Side-chain changes in a nanobody directed at a helix-turn-helix protein

A glutamate projects from one helix of the site studied here, with a tyrosine beside it and a patch of nonpolar side chains close by. The target was a helix-turn-helix protein from Chitinophagaceae, possibly a single domain of it, and the binder was a nanobody of 125 residues. All structures and binding effects described here were computed, not measured.

Target sequence: MAKSDKQPTVKQLSDSDIDQIFSRIGKILKEKRKQMDISLDDLAYESGVSRSTLTRMLDGEDVNVRNLLKVVYSLNLSIDQVISFKK

Starting nanobody: QVQLVESGGGLVQAGGSLRLACIASGRTSFVSIMAWFRQAPGKEREFVAAIKLRDDSTYYGESVKGRFTISRDNAKNTVYLQMNRLKPEDTAVYFCAAKLFNSNLLPDPRRYKFWGQGTQVTVSS

Predicted structure:
Amino acid sequence: MAKSDKQPTVKQLSDSDIDQIFSRIGKILKEKRKQMDISLDDLAYESGVSRSTLTRMLDGEDVNVRNLLKVVYSLNLSIDQVISFKK
Amino acid sequence: QVQLVESGGGLVQAGGSLRLACIASGRTSFVSIMAWFRQAPGKEREFVAAIKLRDDSTYYGESVKGRFTISRDNAKNTVYLQMNRLKPEDTAVYFCAAKLFNSNLLPDPRRYKFWGQGTQVTVSS
């Protein structure tokens, strides 16, 4: 068998990779909100996510998935539009 | 940022039909849901029908289900309400409404940010 005895290495996400993913999530949501010309108060009311949690999310901080789903749904986005492992 | 203009209202005899149109203009690409509400004198605004613009799913108030059909023109930012087998109880001002946010709370008028001025529908006996 001429193949290398190595299997392709499964790359684990680093903390830096995860930080970049959250940063992109925040940027995408921030841009969507600006395009729709909606306030943070409007988004908080419609999504049911507190204003403080929205601010953290849009700034690229780690937030729980439940809150992310509520915001993405309210903005009429799908998860694949917001979360990507490709840079 | 979104303007809505209704048309097609008028006087019709019971059993008749009318078709209302609502033309949206302005920043319409961000509208997620368009709906019809109606208000008779001395009554609260009542949900009639809604359409979600992403997938064309439709929703109806119980009093109009089976008689009214909401639809849209893909090319013209226009939503229609086909009203068949009209009854005197359908007499009202009909309002077009739109919201930017996706939502499952379609019958709540407080969730709609943009409203037309309304068109009168009168159904005589």
């Amino acid at each position: 068998m001429a193949k290398s005895d190595k299997q392709p290495t499964v790359k684990q996400l680093s903390d830096s990779d995860i930080d970049q993913i959250f940063s992109r999530i925040g940027k995408i949501l921030k841009e969507k909100r600006k395009q729709m010309d909606i306030s943070l108060d409007d988004l908080a009311y419609e999504s049911g996510v507190s204003r403080s949690t929205l601010t953290r999310m849009l700034d690229g901080e780690d937030v729980n998935v439940r809150n992310l789903l509520k915001v993405v749904y309210s903005l009429n986005l799908s998860i694949d539009q917001v979360i990507s492992f490709k840079k | 940022q979104v303007q809505l203009v209704e048309s097609g209202g008028g006087l019709v005899q019971a059993g008749g039909s009318l078709r209302l149109a609502c033309i949206a203009s302005g920043r319409t690409s961000f509208v997620s849901i368009m709906a019809w509400f109606r208000q008779a004198p001395g009554k609260e605004r009542e949900f009639v029908a809604a359409i979600k613009l992403r997938d064309d799913s439709t929703y109806y108030g119980e009093s109009v289900k089976g008689r009214f059909t909401i639809s849209r023109d893909n090319a013209k930012n226009t939503v229609y309400l086909q009203m068949n087998r009209l009854k005197p109880e359908d007499t009202a001002v009909y309002f077009c409404a739109a919201k930017l946010f996706n939502s499952n709370l379609l019958p709540d008028p407080r969730r709609y940010k943009f409203w037309g001025q309304g068109t009168q529908v009168t159904v005589s006996s």

Residues are numbered sequentially along each chain, without an antibody numbering scheme. The glutamate, target E46, shared its helix with D42, L43 and Y45. The site also took in helical Q35, M36, Y73 and S74, and the loop residues D37, I38 and N76. The starting nanobody met this surface with F30 and S32 of its CDR1 loop and K99, F101, N102, N104 and R111 of CDR3, with both K99 and R111 forming salt bridges to E46. Each trial altered the working design, the best obtained up to that point, and was compared with it.

(1) The first trial was R54F+F101M. Binder R54, in CDR2, only grazed target N76, L77 and S78, whereas F101 lay against I38, D42, L43, E46 and S74. The pair was predicted to be tolerated, with no real gain, and was not retained. F54 found no lasting partner, while M101 covered the same five residues as phenylalanine, suggesting that this patch did not require an aromatic ring.

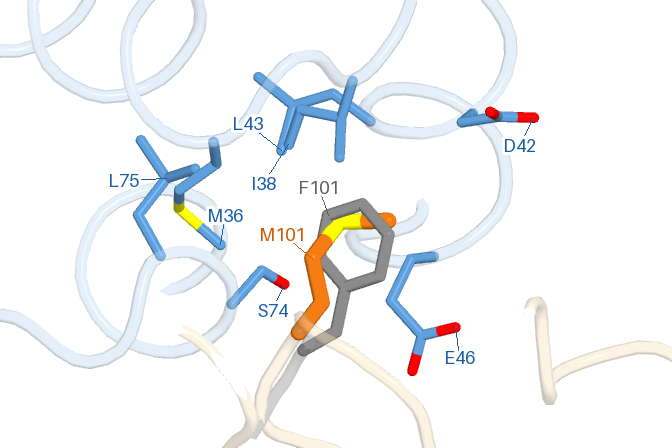
F101M beside target M36, I38, D42, L43, E46, S74 and L75, with the old side chain gray, the new one orange and target residues blue. Here and below, any dashes link polar atoms that lie close in one sampled model; a bond that most other predictions lack is treated as absent in the text.

(2) N102I replaced a CDR3 asparagine that rested on target Y73, S74 and N76 and made a main-chain hydrogen bond with S74. The change was predicted to weaken binding greatly. No reliable bound arrangement emerged. A branched, nonpolar side chain may have fitted poorly where the two backbones came so close.

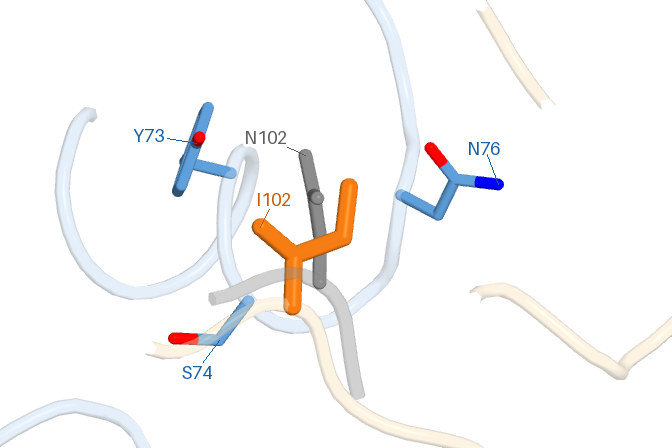
N102I with target Y73, S74 and N76.

(3) In CDR1, F30N exchanged the ring lying on target Q35 and M36 for a small amide. Affinity was expected to stay about the same, and F30 remained. N30 still touched M36 and hydrogen-bonded to the backbone of Q35; elsewhere, binder R54 bonded to the backbone of N76 and F101 reached M36. These gains may have offset the lost ring.

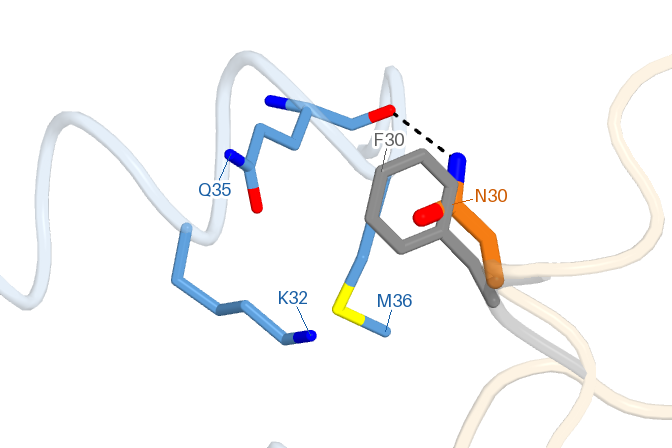
F30N near target K32, Q35 and M36.

(4) F101Y+N104I added a hydroxyl to the ring on the target's I38 and L43 patch and removed the asparagine that hydrogen-bonded to Y73. This combination was predicted to be severely damaging. The complex could not be modelled with confidence. A buried hydroxyl or the lost hydrogen bond could have been responsible, but the two changes were not separated.

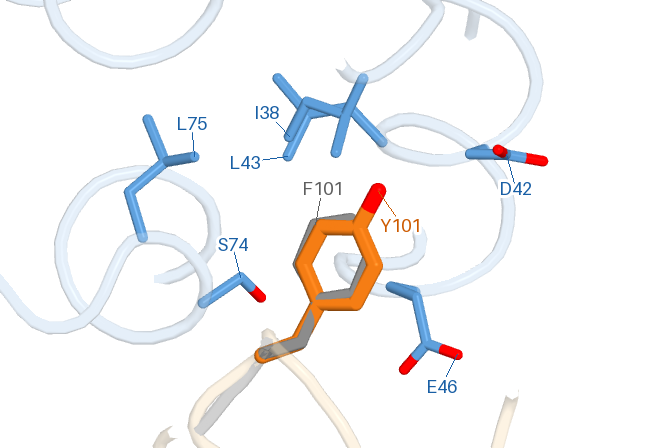
F101Y among target I38, D42, L43, E46, S74 and L75.

(5) S103A deleted the hydroxyl of a CDR3 serine that merely brushed target Y73. It was expected to reduce affinity. A103 lay only loosely against E46 and Y73, and binder R54 gained a hydrogen bond to the N76 backbone. These contacts did not account for the loss.

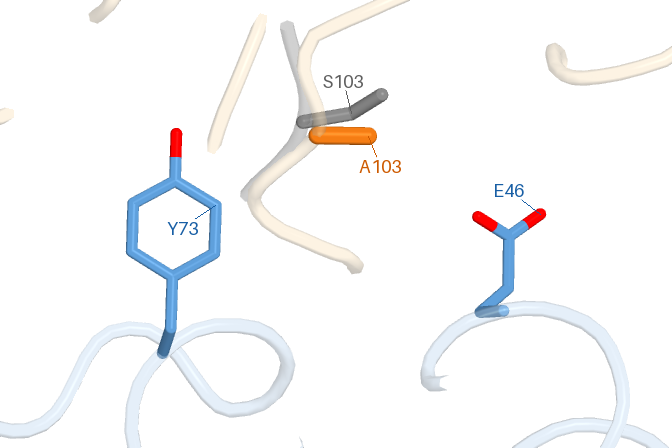
S103A with target E46 and Y73.

(6) R54K kept a positive charge at the CDR2 position that skimmed target N76, L77 and S78. The prediction was for essentially unchanged binding, so arginine stayed. K54 made hydrogen bonds to S78 and the backbone of N76. Such bonds at the rim of an interface compete with water, which may be why they brought no benefit.

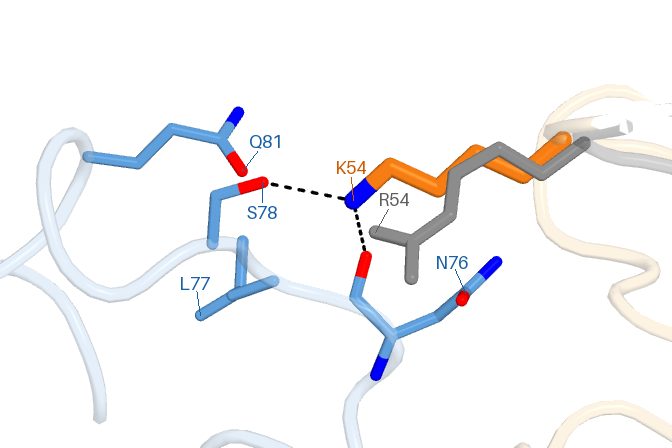
R54K alongside target N76, L77, S78 and Q81.

(7) Binder R111, in CDR3, lay on target Y45 and formed a salt bridge with E46; R111Q made it shorter and neutral. Binding was predicted to weaken. Q111 hardly reached either residue, and a new bond from R54 to the N76 backbone did not compensate. Arginine probably supplied both the charge for the glutamate and the length to cover the tyrosine.

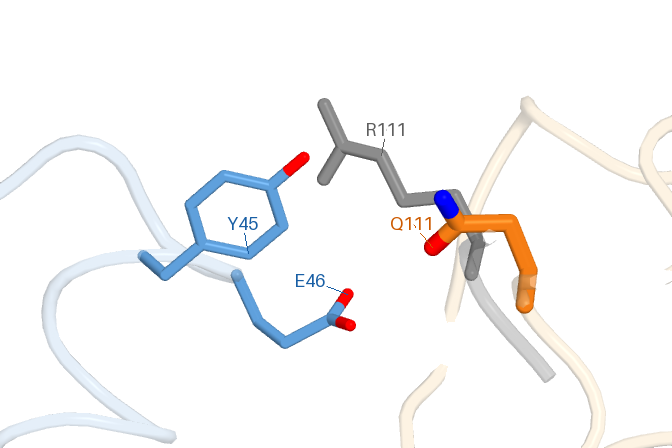
R111Q facing target Y45 and E46.

(8) N102S put a smaller polar residue in place of the asparagine against target Y73, S74 and N76. The substitution was predicted to be damaging, and it yielded no dependable pose. Since isoleucine had also fared poorly, the position appeared to need the particular size and shape of asparagine as well as polarity.

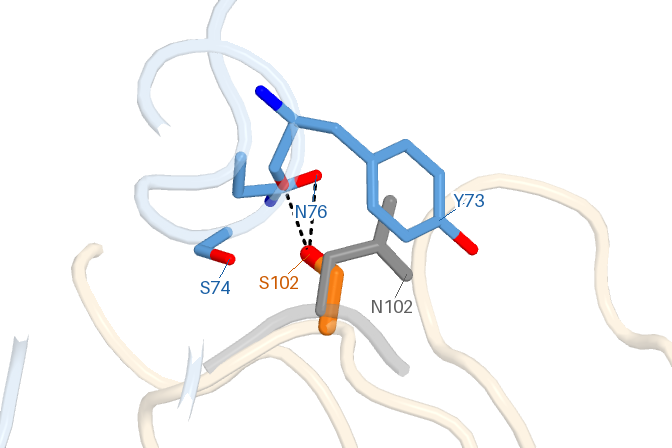
N102S with target Y73, S74 and N76.

(9) F30D+S32Q altered two CDR1 residues, the phenylalanine on target Q35 and M36 and the serine hydrogen-bonded to N76. Together they were expected to reduce affinity sharply. The binder's placement became uncertain. A charge next to M36 could have been costly, as could a longer side chain at position 32, and neither could be singled out.

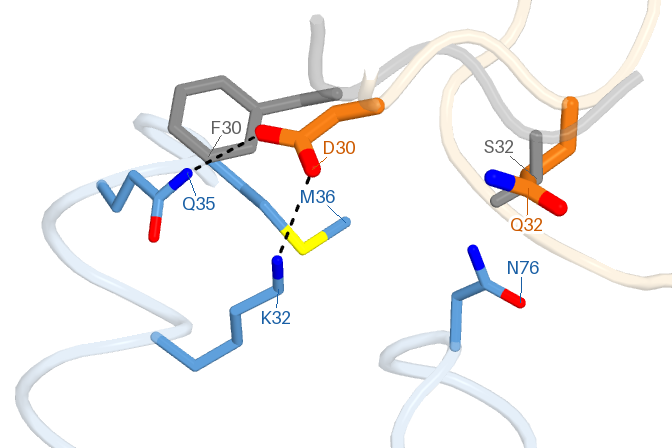
F30D+S32Q near target K32, Q35, M36 and N76.

(10) S32F substituted a large ring for that same serine, the partner of target N76. This was predicted to weaken binding, and again no trustworthy complex was obtained. Phenylalanine cannot make the serine's hydrogen bond, and both larger residues tried here occurred in poorer designs, which hinted at limited room.

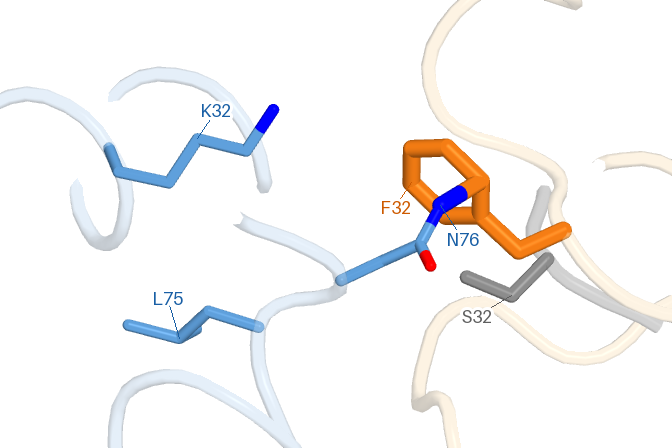
S32F beside target K32, L75 and N76.

(11) With F30L, the ring on target Q35 and M36 gave way to a smaller aliphatic group. The change was predicted to be advantageous and entered the working design. L30 touched Q35, while binder F101 now extended to M36. Leucine may have let CDR3 settle closer while keeping a nonpolar surface that asparagine lacked, although F101 had also reached M36 in the F30N design.

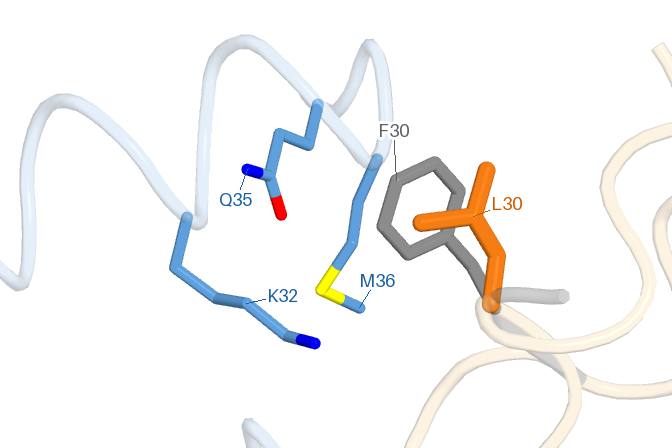
F30L near target K32, Q35 and M36.

(12) R54S+F101V shortened two side chains. In the working design, binder R54 hydrogen-bonded to the backbone of target N76, and F101 spanned M36, I38, D42, L43, E46 and S74. The pair was expected to enhance affinity, and both changes were carried forward. S54 had no persistent contact, and V101 touched only I38, E46 and S74. However, binder S103 now rested on E46 and hydrogen-bonded to it, and L105 met Y45, while the contacts of L30 with Q35, N102 with N76 and N104 with Y73 were lost. The smaller residue at 101 may have let CDR3 shift toward the E46 helix, though a contribution from R54S could not be excluded.

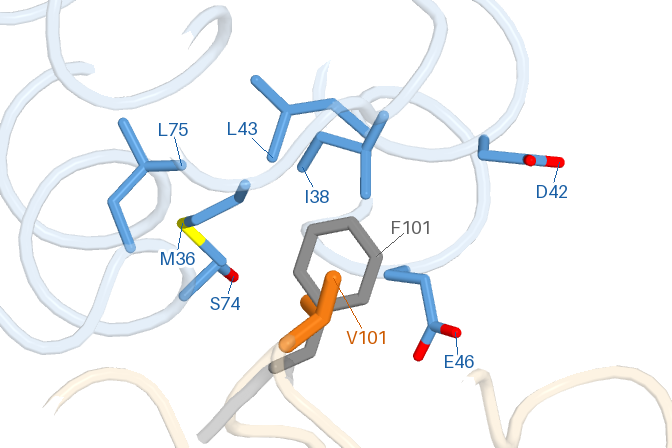
F101V among target M36, I38, D42, L43, E46, S74 and L75.

(13) V101F+N102M restored the ring where valine touched target I38, E46 and S74, and replaced the asparagine lying on Y73 and S74. A large loss of affinity was expected. F101 regained its broad footprint, and M102 touched Y73 and N76 while preserving the main-chain bond to S74. Binder L30 returned to Q35 and M36, and R27 bonded to the Q35 backbone, but S103 lost E46 and L105 lost Y45. The earlier shift thus seemed to be reversed, although the loss of asparagine could also have explained the outcome.

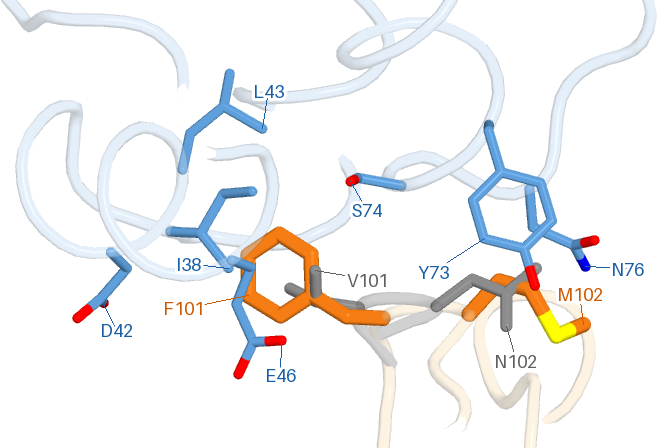
V101F+N102M with target I38, D42, L43, E46, Y73, S74 and N76.

(14) S103Y enlarged the serine that now sat against target E46 and hydrogen-bonded to it. The change was predicted to be highly damaging. No convincing pose was found. Tyrosine retains a hydroxyl but carries it on a bulky ring, which probably could not fit so near the glutamate.

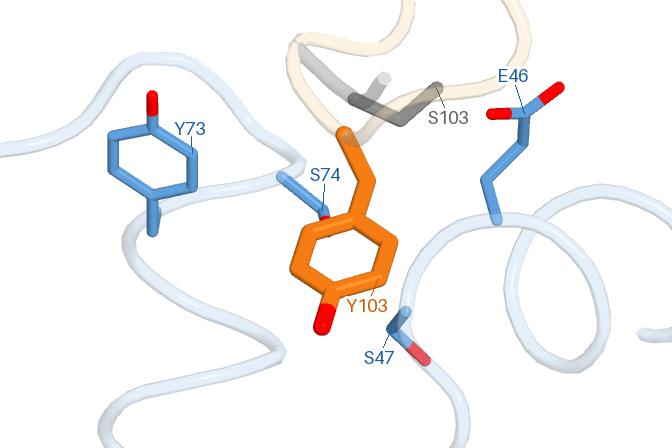
S103Y beside target E46, S47, Y73 and S74.

(15) R111H replaced an arginine that by this stage formed salt bridges with both target D42 and E46 while lying on Y45. It was predicted to weaken binding substantially. H111 touched Y45 and E46 and hydrogen-bonded to the latter, but both salt bridges disappeared. New contacts from binder L30 to Q35 and K52 to Y73 did not offset this. Histidine is short and mostly neutral, so, as with glutamine, missing charge and reach were the likely cause.

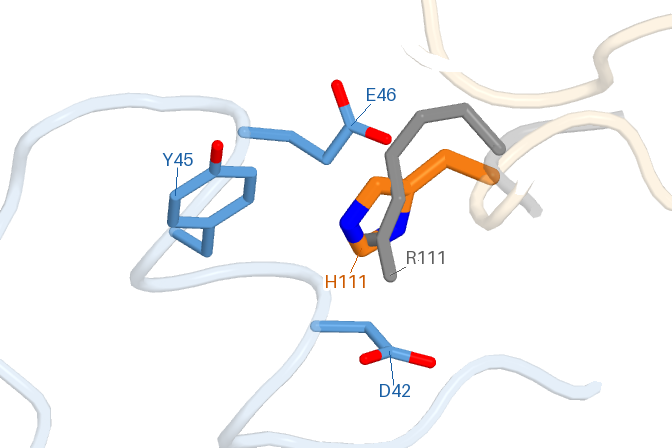
R111H facing target D42, Y45 and E46.

(16) V101I added one carbon to the valine on target I38, E46 and S74. Binding was predicted to strengthen, and isoleucine was adopted. I101 kept those contacts and added D42, while binder L30 gained M36. Isoleucine apparently filled more of the patch without displacing S103 and L105, as the phenylalanine ring may have done.

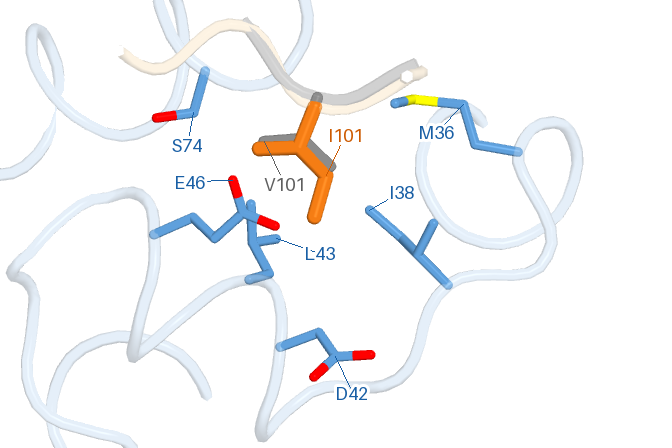
V101I among target M36, I38, D42, L43, E46 and S74.

(17) I101L+S103T moved the branch point of the isoleucine on target I38, D42, E46 and S74, and added a methyl group to the serine bonded to E46. These changes were predicted to be strongly damaging. L101 reached M36 and L43 but left D42 and S74. T103 kept the bond to E46 and also touched S74, and binder N102 regained N76. Either change may have disturbed a close fit, and the contacts did not explain the size of the loss.

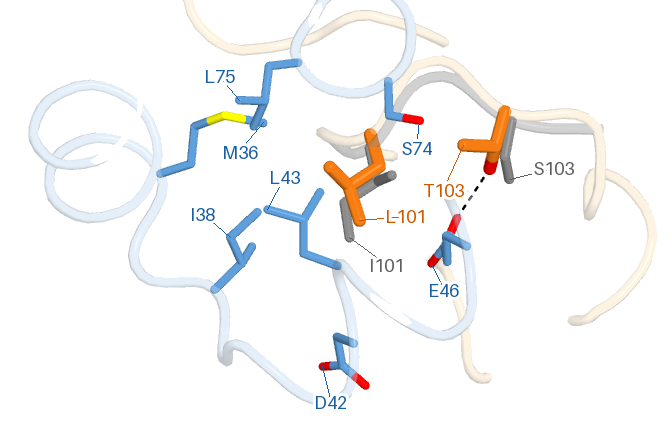
I101L+S103T with target M36, I38, D42, L43, E46, S74 and L75.

The best design overall came from trial 16 and differed from the start by F30L+R54S+F101I. It was predicted to bind far more strongly than the starting nanobody, and its interface was modelled with confidence.

Final nanobody: QVQLVESGGGLVQAGGSLRLACIASGRTSLVSIMAWFRQAPGKEREFVAAIKLSDDSTYYGESVKGRFTISRDNAKNTVYLQMNRLKPEDTAVYFCAAKLINSNLLPDPRRYKFWGQGTQVTVSS

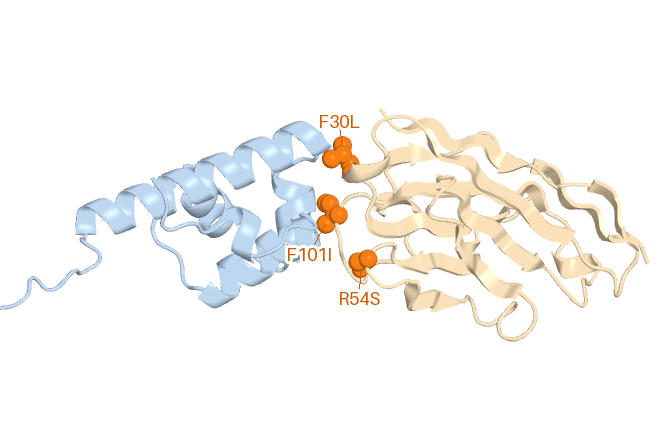
The whole final complex, with the target pale blue, the binder pale orange and the side chains that differ from the start as orange spheres.

Taken together, the predictions favored a binder whose CDR3 surrounded target E46. Binder K99 and R111 formed salt bridges with it, S103 supplied a hydrogen bond, and I101 and L105 lay against it. Position 111 called for a long, positive side chain that could also reach D42 and cover Y45. Position 103 favored serine, small and hydroxyl-bearing, and position 101 a compact, beta-branched hydrophobic residue against I38, preferably isoleucine. Asparagine was preferred at 102, where it hydrogen-bonded to the Y73 backbone and paired its main chain with S74. Leucine suited position 30, against Q35 and M36. Binder L100 on M36 and a salt bridge from K113 to D37 completed the interface, though these positions, like 99 and 105, were never varied.

The predictions argued against replacing N102, removing the charge at 111, losing the hydroxyl at 103, or adding bulk at 103 or 32. Extra hydrogen bonds from position 54 offered no evident advantage, and the widest coverage of the I38 patch mattered less, apparently, than a close fit around E46.